Mutating a minibinder against retinol dehydrogenase 13

The starting design is a 70-residue minibinder that lays two helices and its N-terminal loop against a largely hydrophobic surface of its target, retinol dehydrogenase 13 from Actinomycetes. All structures and changes in binding described here come from computation, not experiment.

Target: MSLLSKFRPAPSPPMDLDPEKTGRTWLITGATNGIGRELARMVAAPGRRMILPARSLERAEELASELRESGAEVDIVKLNLAHLSSVHEAAAAVRALGTDIDVMVNNAGAVTGRRVLTDDGFERILATNFLAPFAFTNLLADLVTGRIVITGSHSHKKGHVDIGDPHFEHRKWSFPVAYSQSKLADQMWATALQKRLDDAGRGVSVLTAHPGWAHTNIQNASGVPPVDTALDFVSAQFAGTSREGAMPLLEASAGYYPALTYLGPDGWLDMWGAPGVHEASALSLSEKATDRVWELGVRETGTDLPF

Starting design: LFDLDGNVDEFIEALTMYATILGMSLQQYLMMKYMLADFLAKEGSKDGKELKDQIEKLPEFQKIMQQQKQ

The predicted pose of the binder on its target:
């Protein structure tokens, strides 16, 4: 019996996910694979309307067929977070559906092994994990009635948001620095967004959640077959179930928590176990610092709240 | 069965990416790296055994193991 098997907890029981209690209309980015797909499966039910912004319409339709068999209404919208034009087109398509959004889950994100710029001139990790979701949310914020959930990471505690050079034009790029910047920006975005929602008299709560190890299962992470084979095997031994990995997002989306609660697995190394409340960094909660990150988002995307 | 075929540096680089995504402290990362090396060694990996042995020699790892025995 390996040491690793002792750290894999039993799955949690299902929540009561009655759409009348947890919101009829959910929008979930990144739902075609991984944690987002399991979240979508868990909340699909008769009386649920699901809006699935997706890069691959084919994979989204495969999921949509499954969710409709569970009784959900499903709308698919094309969204590529690497292009602001796609963000604007997706937001317009969502608005044309003629519905409010009770729960909006910003789950989609990306990692890269090297510095890559988008066609908008954005560093790819910051673009997909912060700037594009920031813009997409701003464009839809007047439709959101209950919750906005932002996928976080403990790496935000090591992050620094460089307002003057967010895209690494004049400093060395590395994955730890770029990823941690993007995740600190997300936590700071959540704080700044909640303040602005409150100032506008909106009854909308912003929460953050990280899914732990299940979210980090990156196929071909090294590009070296013996290494990737070993990593896939090790990940299979350590990774929580897809359901367990989705539970922090589900709790943030449907649970009874104060605004700005930061959720994640509460087991060994915060990688597994039932969802628990974690402490976000003091910097990510600073009104002054988070206002500067909001201004960065407005500057880079040309979007702000419509109210 | 899951030997690295000498690609230990690439394995470590991938673990650094995982540790970053999970937001691990340096102590958590070192412990994760040790546990994974030990797991591979127990599955017969020669590279895993060598990595495990190298980690055991690190002063920062020895301090962690000393604290764990308290």
């Amino acid at each position: 019996m390996s040491l690793l098997s002792k750290f894999r907890p039993a799955p949690s029981p299902p929540m009561d996910l009655d759409p009348e209690k947890t919101g009829r209309t959910w929008l979930i980015t990144g739902a075609t694979n991984g944690i987002g797909r399991e979240l979508a499966r868990m909340v699909a039910a008769p009386g649920r309307r699901m809006i699935l912004p997706a890069r691959s319409l084919e994979r989204a339709e495969e999921l949509a067929s499954e969710l409709r068999e569970s009784g959900a209404e499903v709308d698919i919208v094309k969204l590529n977070l690497a292009h602001l034009s796609s963000v604007h087109e997706a937001a317009a398509a969502v608005r044309a559906l003629g519905t409010d959004i009770d729960v909006m889950v910003n789950n989609a994100g990306a990692v890269t092994g090297r510095r890559v710029l988008t066609d908008d001139g954005f560093e790819r990790i910051l673009a997909t994990n912060f700037l594009a979701p920031f813009a997409f949310t701003n464009l839809l914020a007047d439709l959101v009635t209950g919750r906005i959930v932002i996928t976080g990471s403990h790496s935000h505690k090591k992050g620094h948001v460089d307002i003057g050079d967010p895209h690494f034009e004049h400093r060395k790029w590395s994955f730890p620095v770029a990823y941690s910047q993007s995740k600190l920006a997300d936590q700071m975005w959540a704080t700044a967004l909640q303040k602005r929602l409150d100032d506008a008299g909106r009854g909308v709560s912003v929460l953050t959640a990280h899914p732990g190890w299940a979210h980090t299962n990156i196929q071909n992470a090294s590009g070296v077959p013996p290494v990737d084979t070993a990593l896939d095997f090790v990940s299979a031994q350590f990774a929580g179930t897809s359901r367990e990995g989705a539970m922090p997002l589900l709790e943030a989306s449907a649970g009874y928590y104060p605004a700005l609660t930061y959720l994640g697995p509460d087991g060994w190394l915060d990688m597994w176990g039932a969802p628990g409340v974690h402490e976000a960094s003091a910097l990510s909660l600073s009104e002054k610092a988070t206002d500067r990150v909001w201004e960065l988002g407005v500057r880079e995307t040309g979007t702000d709240l419509p109210f | 069965l899951f030997d690295l075929d000498g690609n230990v540096d690439e394995f470590i680089e991938a673990l650094t990416m995982y540790a970053t995504i999970l937001g691990m402290s340096l102590q958590q990362y070192l412990m994760m790296k040790y546990m994974l090396a030990d797991f591979l060694a127990k599955e017969g990996s020669k590279d895993g055994k060598e990595l495990k042995d190298q980690i055991e020699k690190l002063p920062e790892f020895q301090k962690i193991m000393q604290q764990q025995k308290q």

The binder's first helix runs from target Val224 and Leu231 to Phe175 and Tyr179. Its second covers target Trp213, Val234 and Phe238. Each trial mutates the best design so far, called the parent.

Trial 1. Binder Gly48, in the third helix, makes no consistent contact with the target. What does G48L do?

Prediction: The variant scores level with the parent, which stays. Its pose is uncertain, so any role for the leucine is unknown.

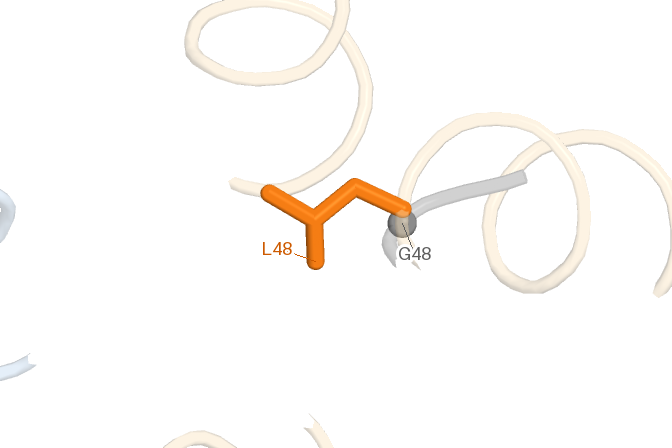
G48L, with the old residue gray and the new orange; target residues, blue in other close-ups, are too distant to appear. Only one of the repeated predictions is pictured each time, with dashes for its possible hydrogen bonds; the text goes by what most predictions agree on, which may be fewer bonds.

Trial 2. Binder Asp5, in the N-terminal loop, rests against target Pro226. How does D5M fare?

Prediction: Modelled binding is essentially unchanged, and the parent stays. The methionine cannot be placed reliably, and its hydrophobic side chain brings no evident benefit.

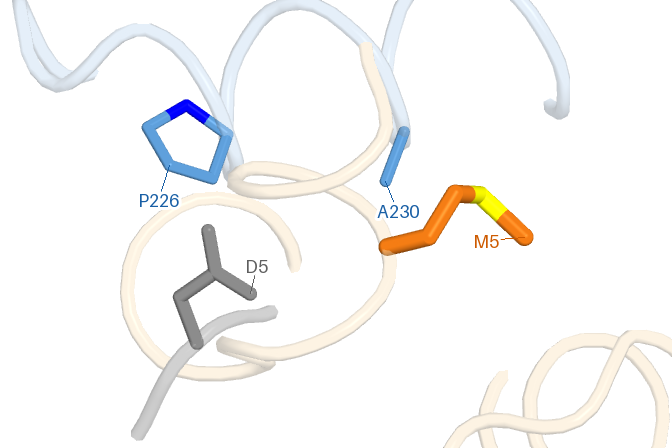
D5M, laid onto the parent's pose, with target Pro226 and Ala230.

Trial 3. Binder loop residue Asn7 touches target Val224 and Val227. On the binder's second helix, Met35 meets target Leu3, Leu4 and Trp268, and Phe39 meets target Phe233, Val234 and Gln237. What follows from N7D+M35L+F39H?

Prediction: This variant scores below the parent and is dropped. No dependable pose emerges. More polar side chains beside hydrophobic partners may be costly, but no single mutation can be blamed.

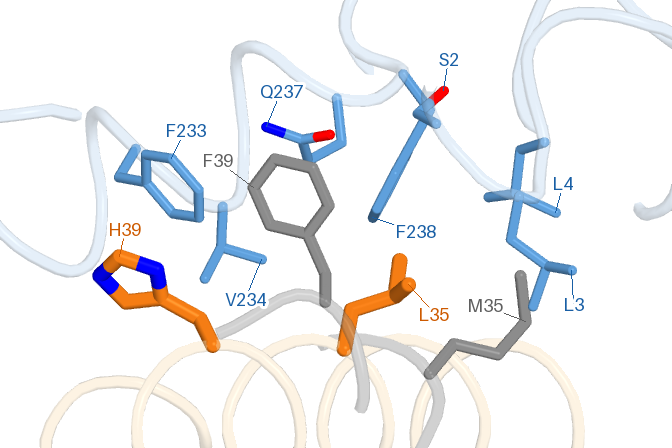
M35L+F39H, with target Leu3, Leu4, Phe233, Val234, Gln237 and Phe238.

Trial 4. On the binder's first helix, Glu10 touches target Val224, while Ile21 sits among target Phe175, Tyr179, Thr216 and Ile218, its backbone hydrogen-bonded to Ser153. Binder loop residue Gly23 grazes target Ser153, His154, Ser155 and Lys158. How does E10M+I21L+G23W compare?

Prediction: It is predicted to bind worse, so the parent remains. The new contacts are unresolved. Tryptophan may be too bulky for the glycine's place, though that mutation is not tested alone.

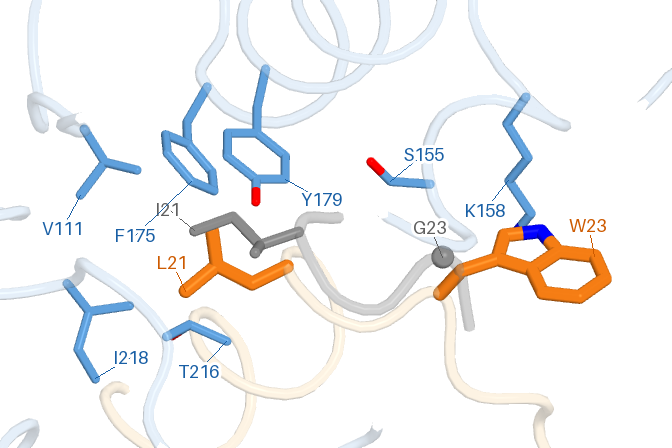
I21L+G23W, with target Ser155, Lys158, Phe175, Tyr179 and Ile218.

Trial 5. Binder loop residues Asp5 and Asn7 lie along target Val224, Pro226 and Val227. What is the effect of D5I+N7L?

Prediction: The pair scores below the parent and is discarded. The pose is too uncertain to explain why, although aspartate and asparagine often support turns that hydrophobic replacements could disturb.

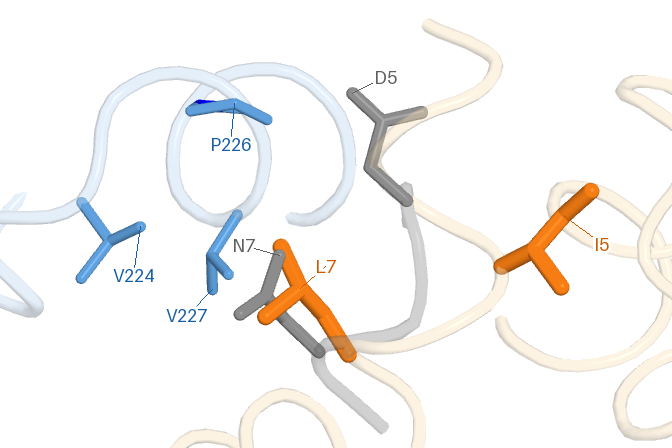
D5I+N7L, with target Val224, Pro226 and Val227.

Trial 6. Binder Leu36, in the second helix, leans on target Val234 and Phe238. What happens with L36I?

Prediction: The two designs score about the same, and the parent stays. Isoleucine keeps both partners, as might be expected from its similar size. Binder Met35 gains target Phe238, while binder Tyr18 loses its hydrogen bond to the backbone of target Ile218.

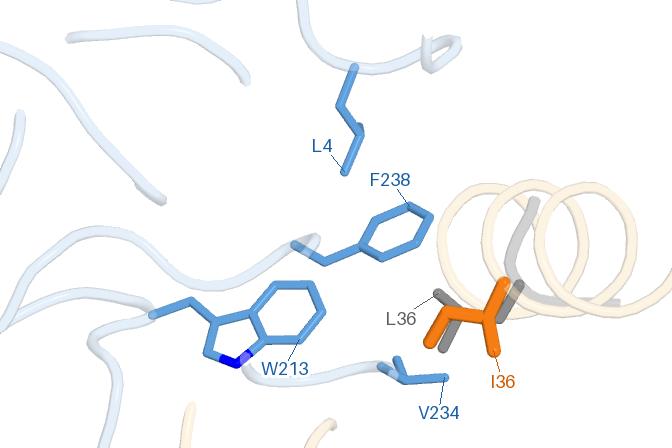
L36I, with target Leu4, Trp213, Val234 and Phe238.

Trial 7. Binder Met17, in the first helix, lies against target Phe175 and Ile218. Where does M17E land?

Prediction: It scores below the parent, so methionine stays. There is no trustworthy pose, but placing a charge against these hydrophobic residues is a plausible cost.

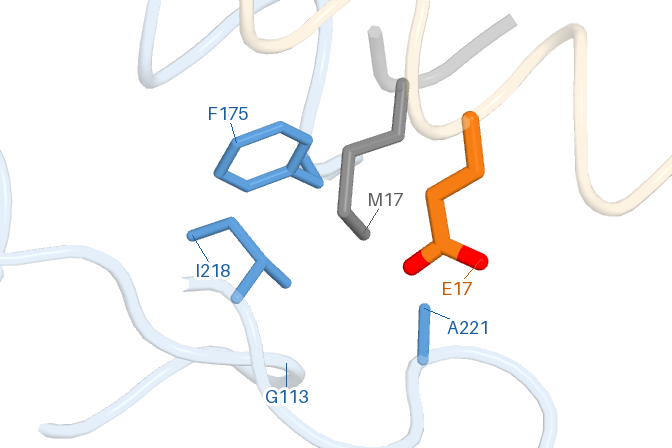
M17E, with target Gly113, Phe175, Ile218 and Ala221.

Trial 8. Binder Tyr18, in the first helix, touches target Trp213 and Thr216 and hydrogen-bonds to the backbone of Ile218. Binder Ile21 sits among target Phe175, Tyr179, Thr216 and Ile218. What does Y18I+I21R do?

Prediction: Expected binding is much the same, and the parent is retained. Binder Ile18 touches target Trp213 and Ile218 without the hydrogen bond. Binder Arg21 keeps both aromatic partners, reaches target Val111 and hydrogen-bonds to the backbone of Thr216. Arginine's long stem may stand in for isoleucine, with gains and losses cancelling.

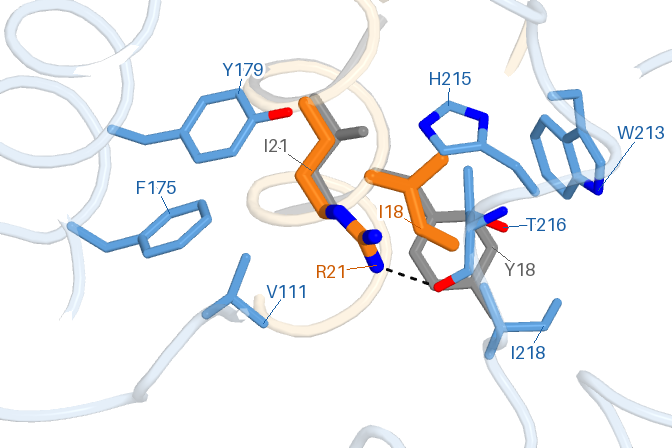
Y18I+I21R, with target Val111, Phe175, Tyr179, Trp213, Thr216 and Ile218.

Trial 9. Binder Leu36 still rests on target Val234 and Phe238. How does L36M fare?

Prediction: It scores above the parent and replaces it. Methionine keeps both contacts and adds target Phe7, Trp213 and Trp272, while some contacts shift elsewhere. Its longer, flexible side chain probably reaches into this aromatic cluster in a way that branched leucine and isoleucine do not.

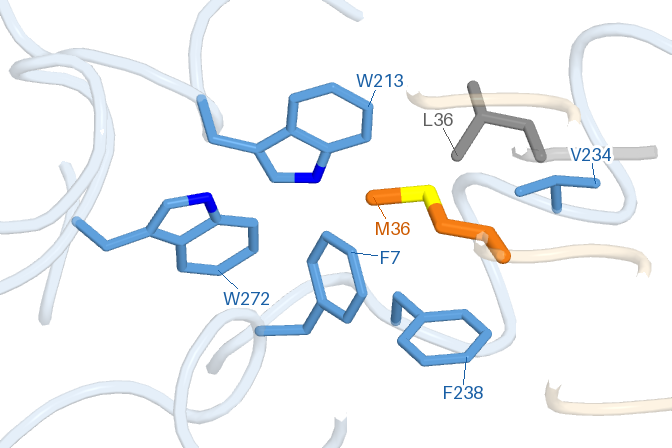
L36M, with the old binder laid onto the new pose, among target Phe7, Trp213, Val234, Phe238 and Trp272.

Trial 10. In this parent's second helix, Lys33 touches target Val234 and hydrogen-bonds to Ser235 and the backbone of Leu231. Binder Phe39 now meets target Leu3, Leu4 and Phe238, and binder Leu40 meets target Phe233, Gln237 and Phe238. What follows from K33L+F39E+L40R?

Prediction: The variant is predicted to bind far better and becomes the parent. Binder Leu33 nestles against target Trp213, Val234 and Phe238, while binder Glu39 retains only target Leu3. Binder Arg40 touches target Leu4 and Phe238 and hydrogen-bonds to Gln237. Removing a charge from the hydrophobic patch and adding a polar bond at its edge may both help, but their contributions cannot be separated.

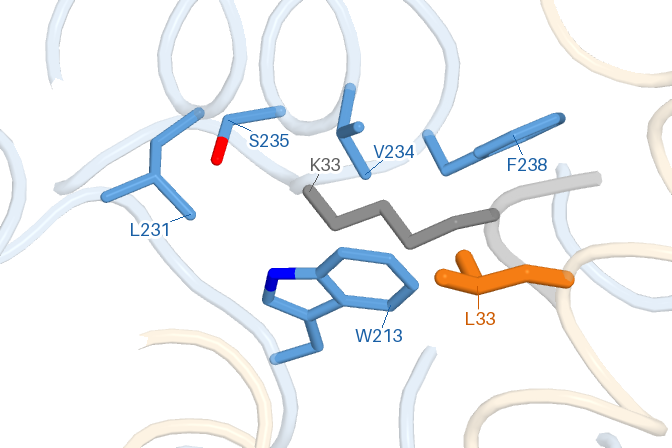
K33L, with target Trp213, Leu231, Val234, Ser235 and Phe238.

Trial 11. Binder Leu22, at the end of the first helix, contacts target Trp213 and Met271. What happens with L22N?

Prediction: It scores far below the parent and is dropped. Asparagine keeps target Met271 but loses Trp213, and the backbones of binder Ile21 and Gly23 lose their hydrogen bonds to target Ser153 and Lys158. Leucine's hydrophobic packing probably holds this end of the helix in place.

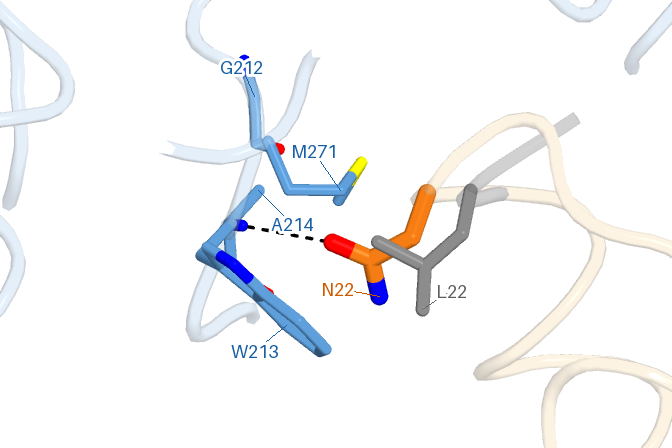
L22N, with target Gly212, Trp213, Ala214 and Met271.

Trial 12. Binder Tyr18 now touches target Ile218, Gln219 and Leu231, still bonding to the Ile218 backbone. Binder Tyr29, in the second helix, rests on target Trp213. How does Y18Q+Y29F compare?

Prediction: Scoring above the parent, this variant takes its place. Binder Gln18 touches target Trp213 and Ile218 and hydrogen-bonds to Asn217, while binder Phe29 keeps target Trp213. The slimmer amide may fit better, or losing the hydroxyl at position 29 may suit the aromatic partner; neither is tested alone.

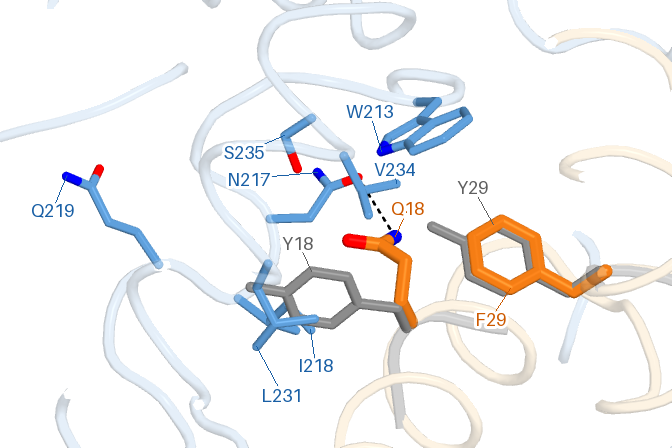
Y18Q+Y29F, with target Trp213, Asn217, Ile218, Gln219 and Leu231.

Trial 13. Binder Met24, in the loop between the first two helices, touches target Met271. What does M24F do?

Prediction: It scores on a par with the parent, which stays. Phenylalanine adds target Leu269, but binder Leu22 loses target Met271, so the ring may merely redistribute the packing.

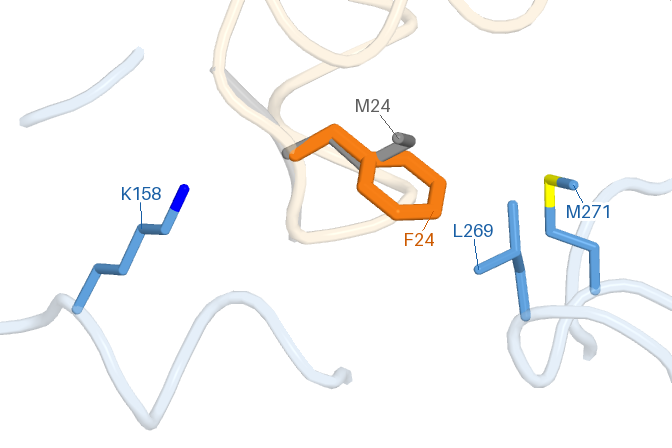
M24F, with target Lys158, Leu269 and Met271.

Trial 14. Binder Thr20, in the first helix, meets target Phe175, Pro176 and Tyr179, its backbone hydrogen-bonded to Ser155. Binder Arg40 touches target Leu4 and Phe238 and bonds to Gln237. What is the effect of T20M+R40Y?

Prediction: The variant is predicted to bind worse and is set aside. Binder Met20 adds target Lys158 but loses the bond to Ser155. Binder Tyr40 adds target Leu3 and bonds to the Gln237 backbone instead. Binder Gln18 also loses target Trp213 and its bond to Asn217. The lost hydrogen bonds may outweigh the added packing, though either mutation could be responsible.

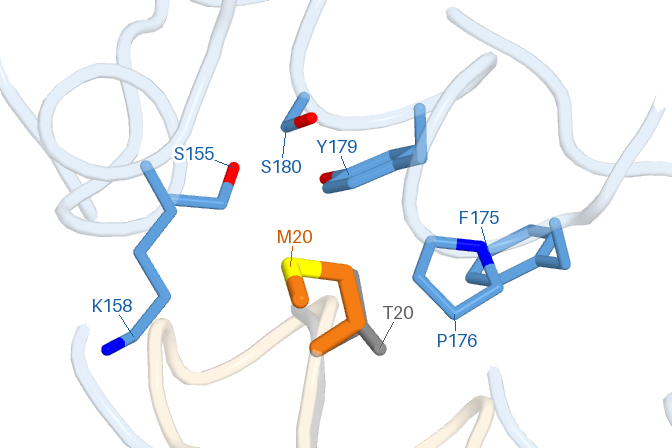
T20M, with target Ser155, Lys158, Phe175, Pro176 and Tyr179.

The best design comes from trial 12 and carries Y18Q+Y29F+K33L+L36M+F39E+L40R. It is predicted to bind far better than the starting design, and its interface is modelled with confidence.

Final design: LFDLDGNVDEFIEALTMQATILGMSLQQFLMMLYMMADERAKEGSKDGKELKDQIEKLPEFQKIMQQQKQ

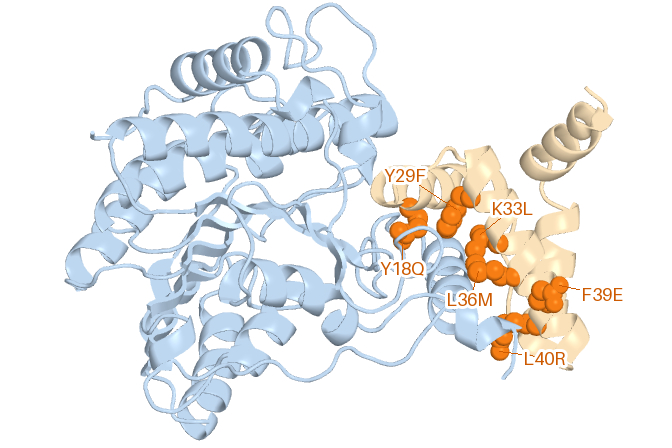
The final complex, with the target pale blue, the binder pale orange and the mutated side chains as orange spheres.

Against this target, the predictions favor hydrophobic side chains around target Trp213 and Phe238. The clearest cases are leucine at binder position 22 and flexible methionine at 36, along with Met17 beside target Phe175. Binder Phe29 and Leu33 extend that packing, and binder Gln18 and Arg40 supply hydrogen bonds to target Asn217 and Gln237, although these four mutations are supported only in combinations. Binder Thr20 and Ile21 cover target Phe175 and Tyr179, and their backbones bond to target Ser155 and Ser153.

The predictions argue against a charge at binder position 17, a short polar residue at 22, and making 5 and 7 hydrophobic together. Extra bulk at 24 or 48 brings no evident gain, and combinations that enlarge 20 or 23 score below their parents. They favor filling the target's aromatic patch while preserving the hydrogen bonds around it.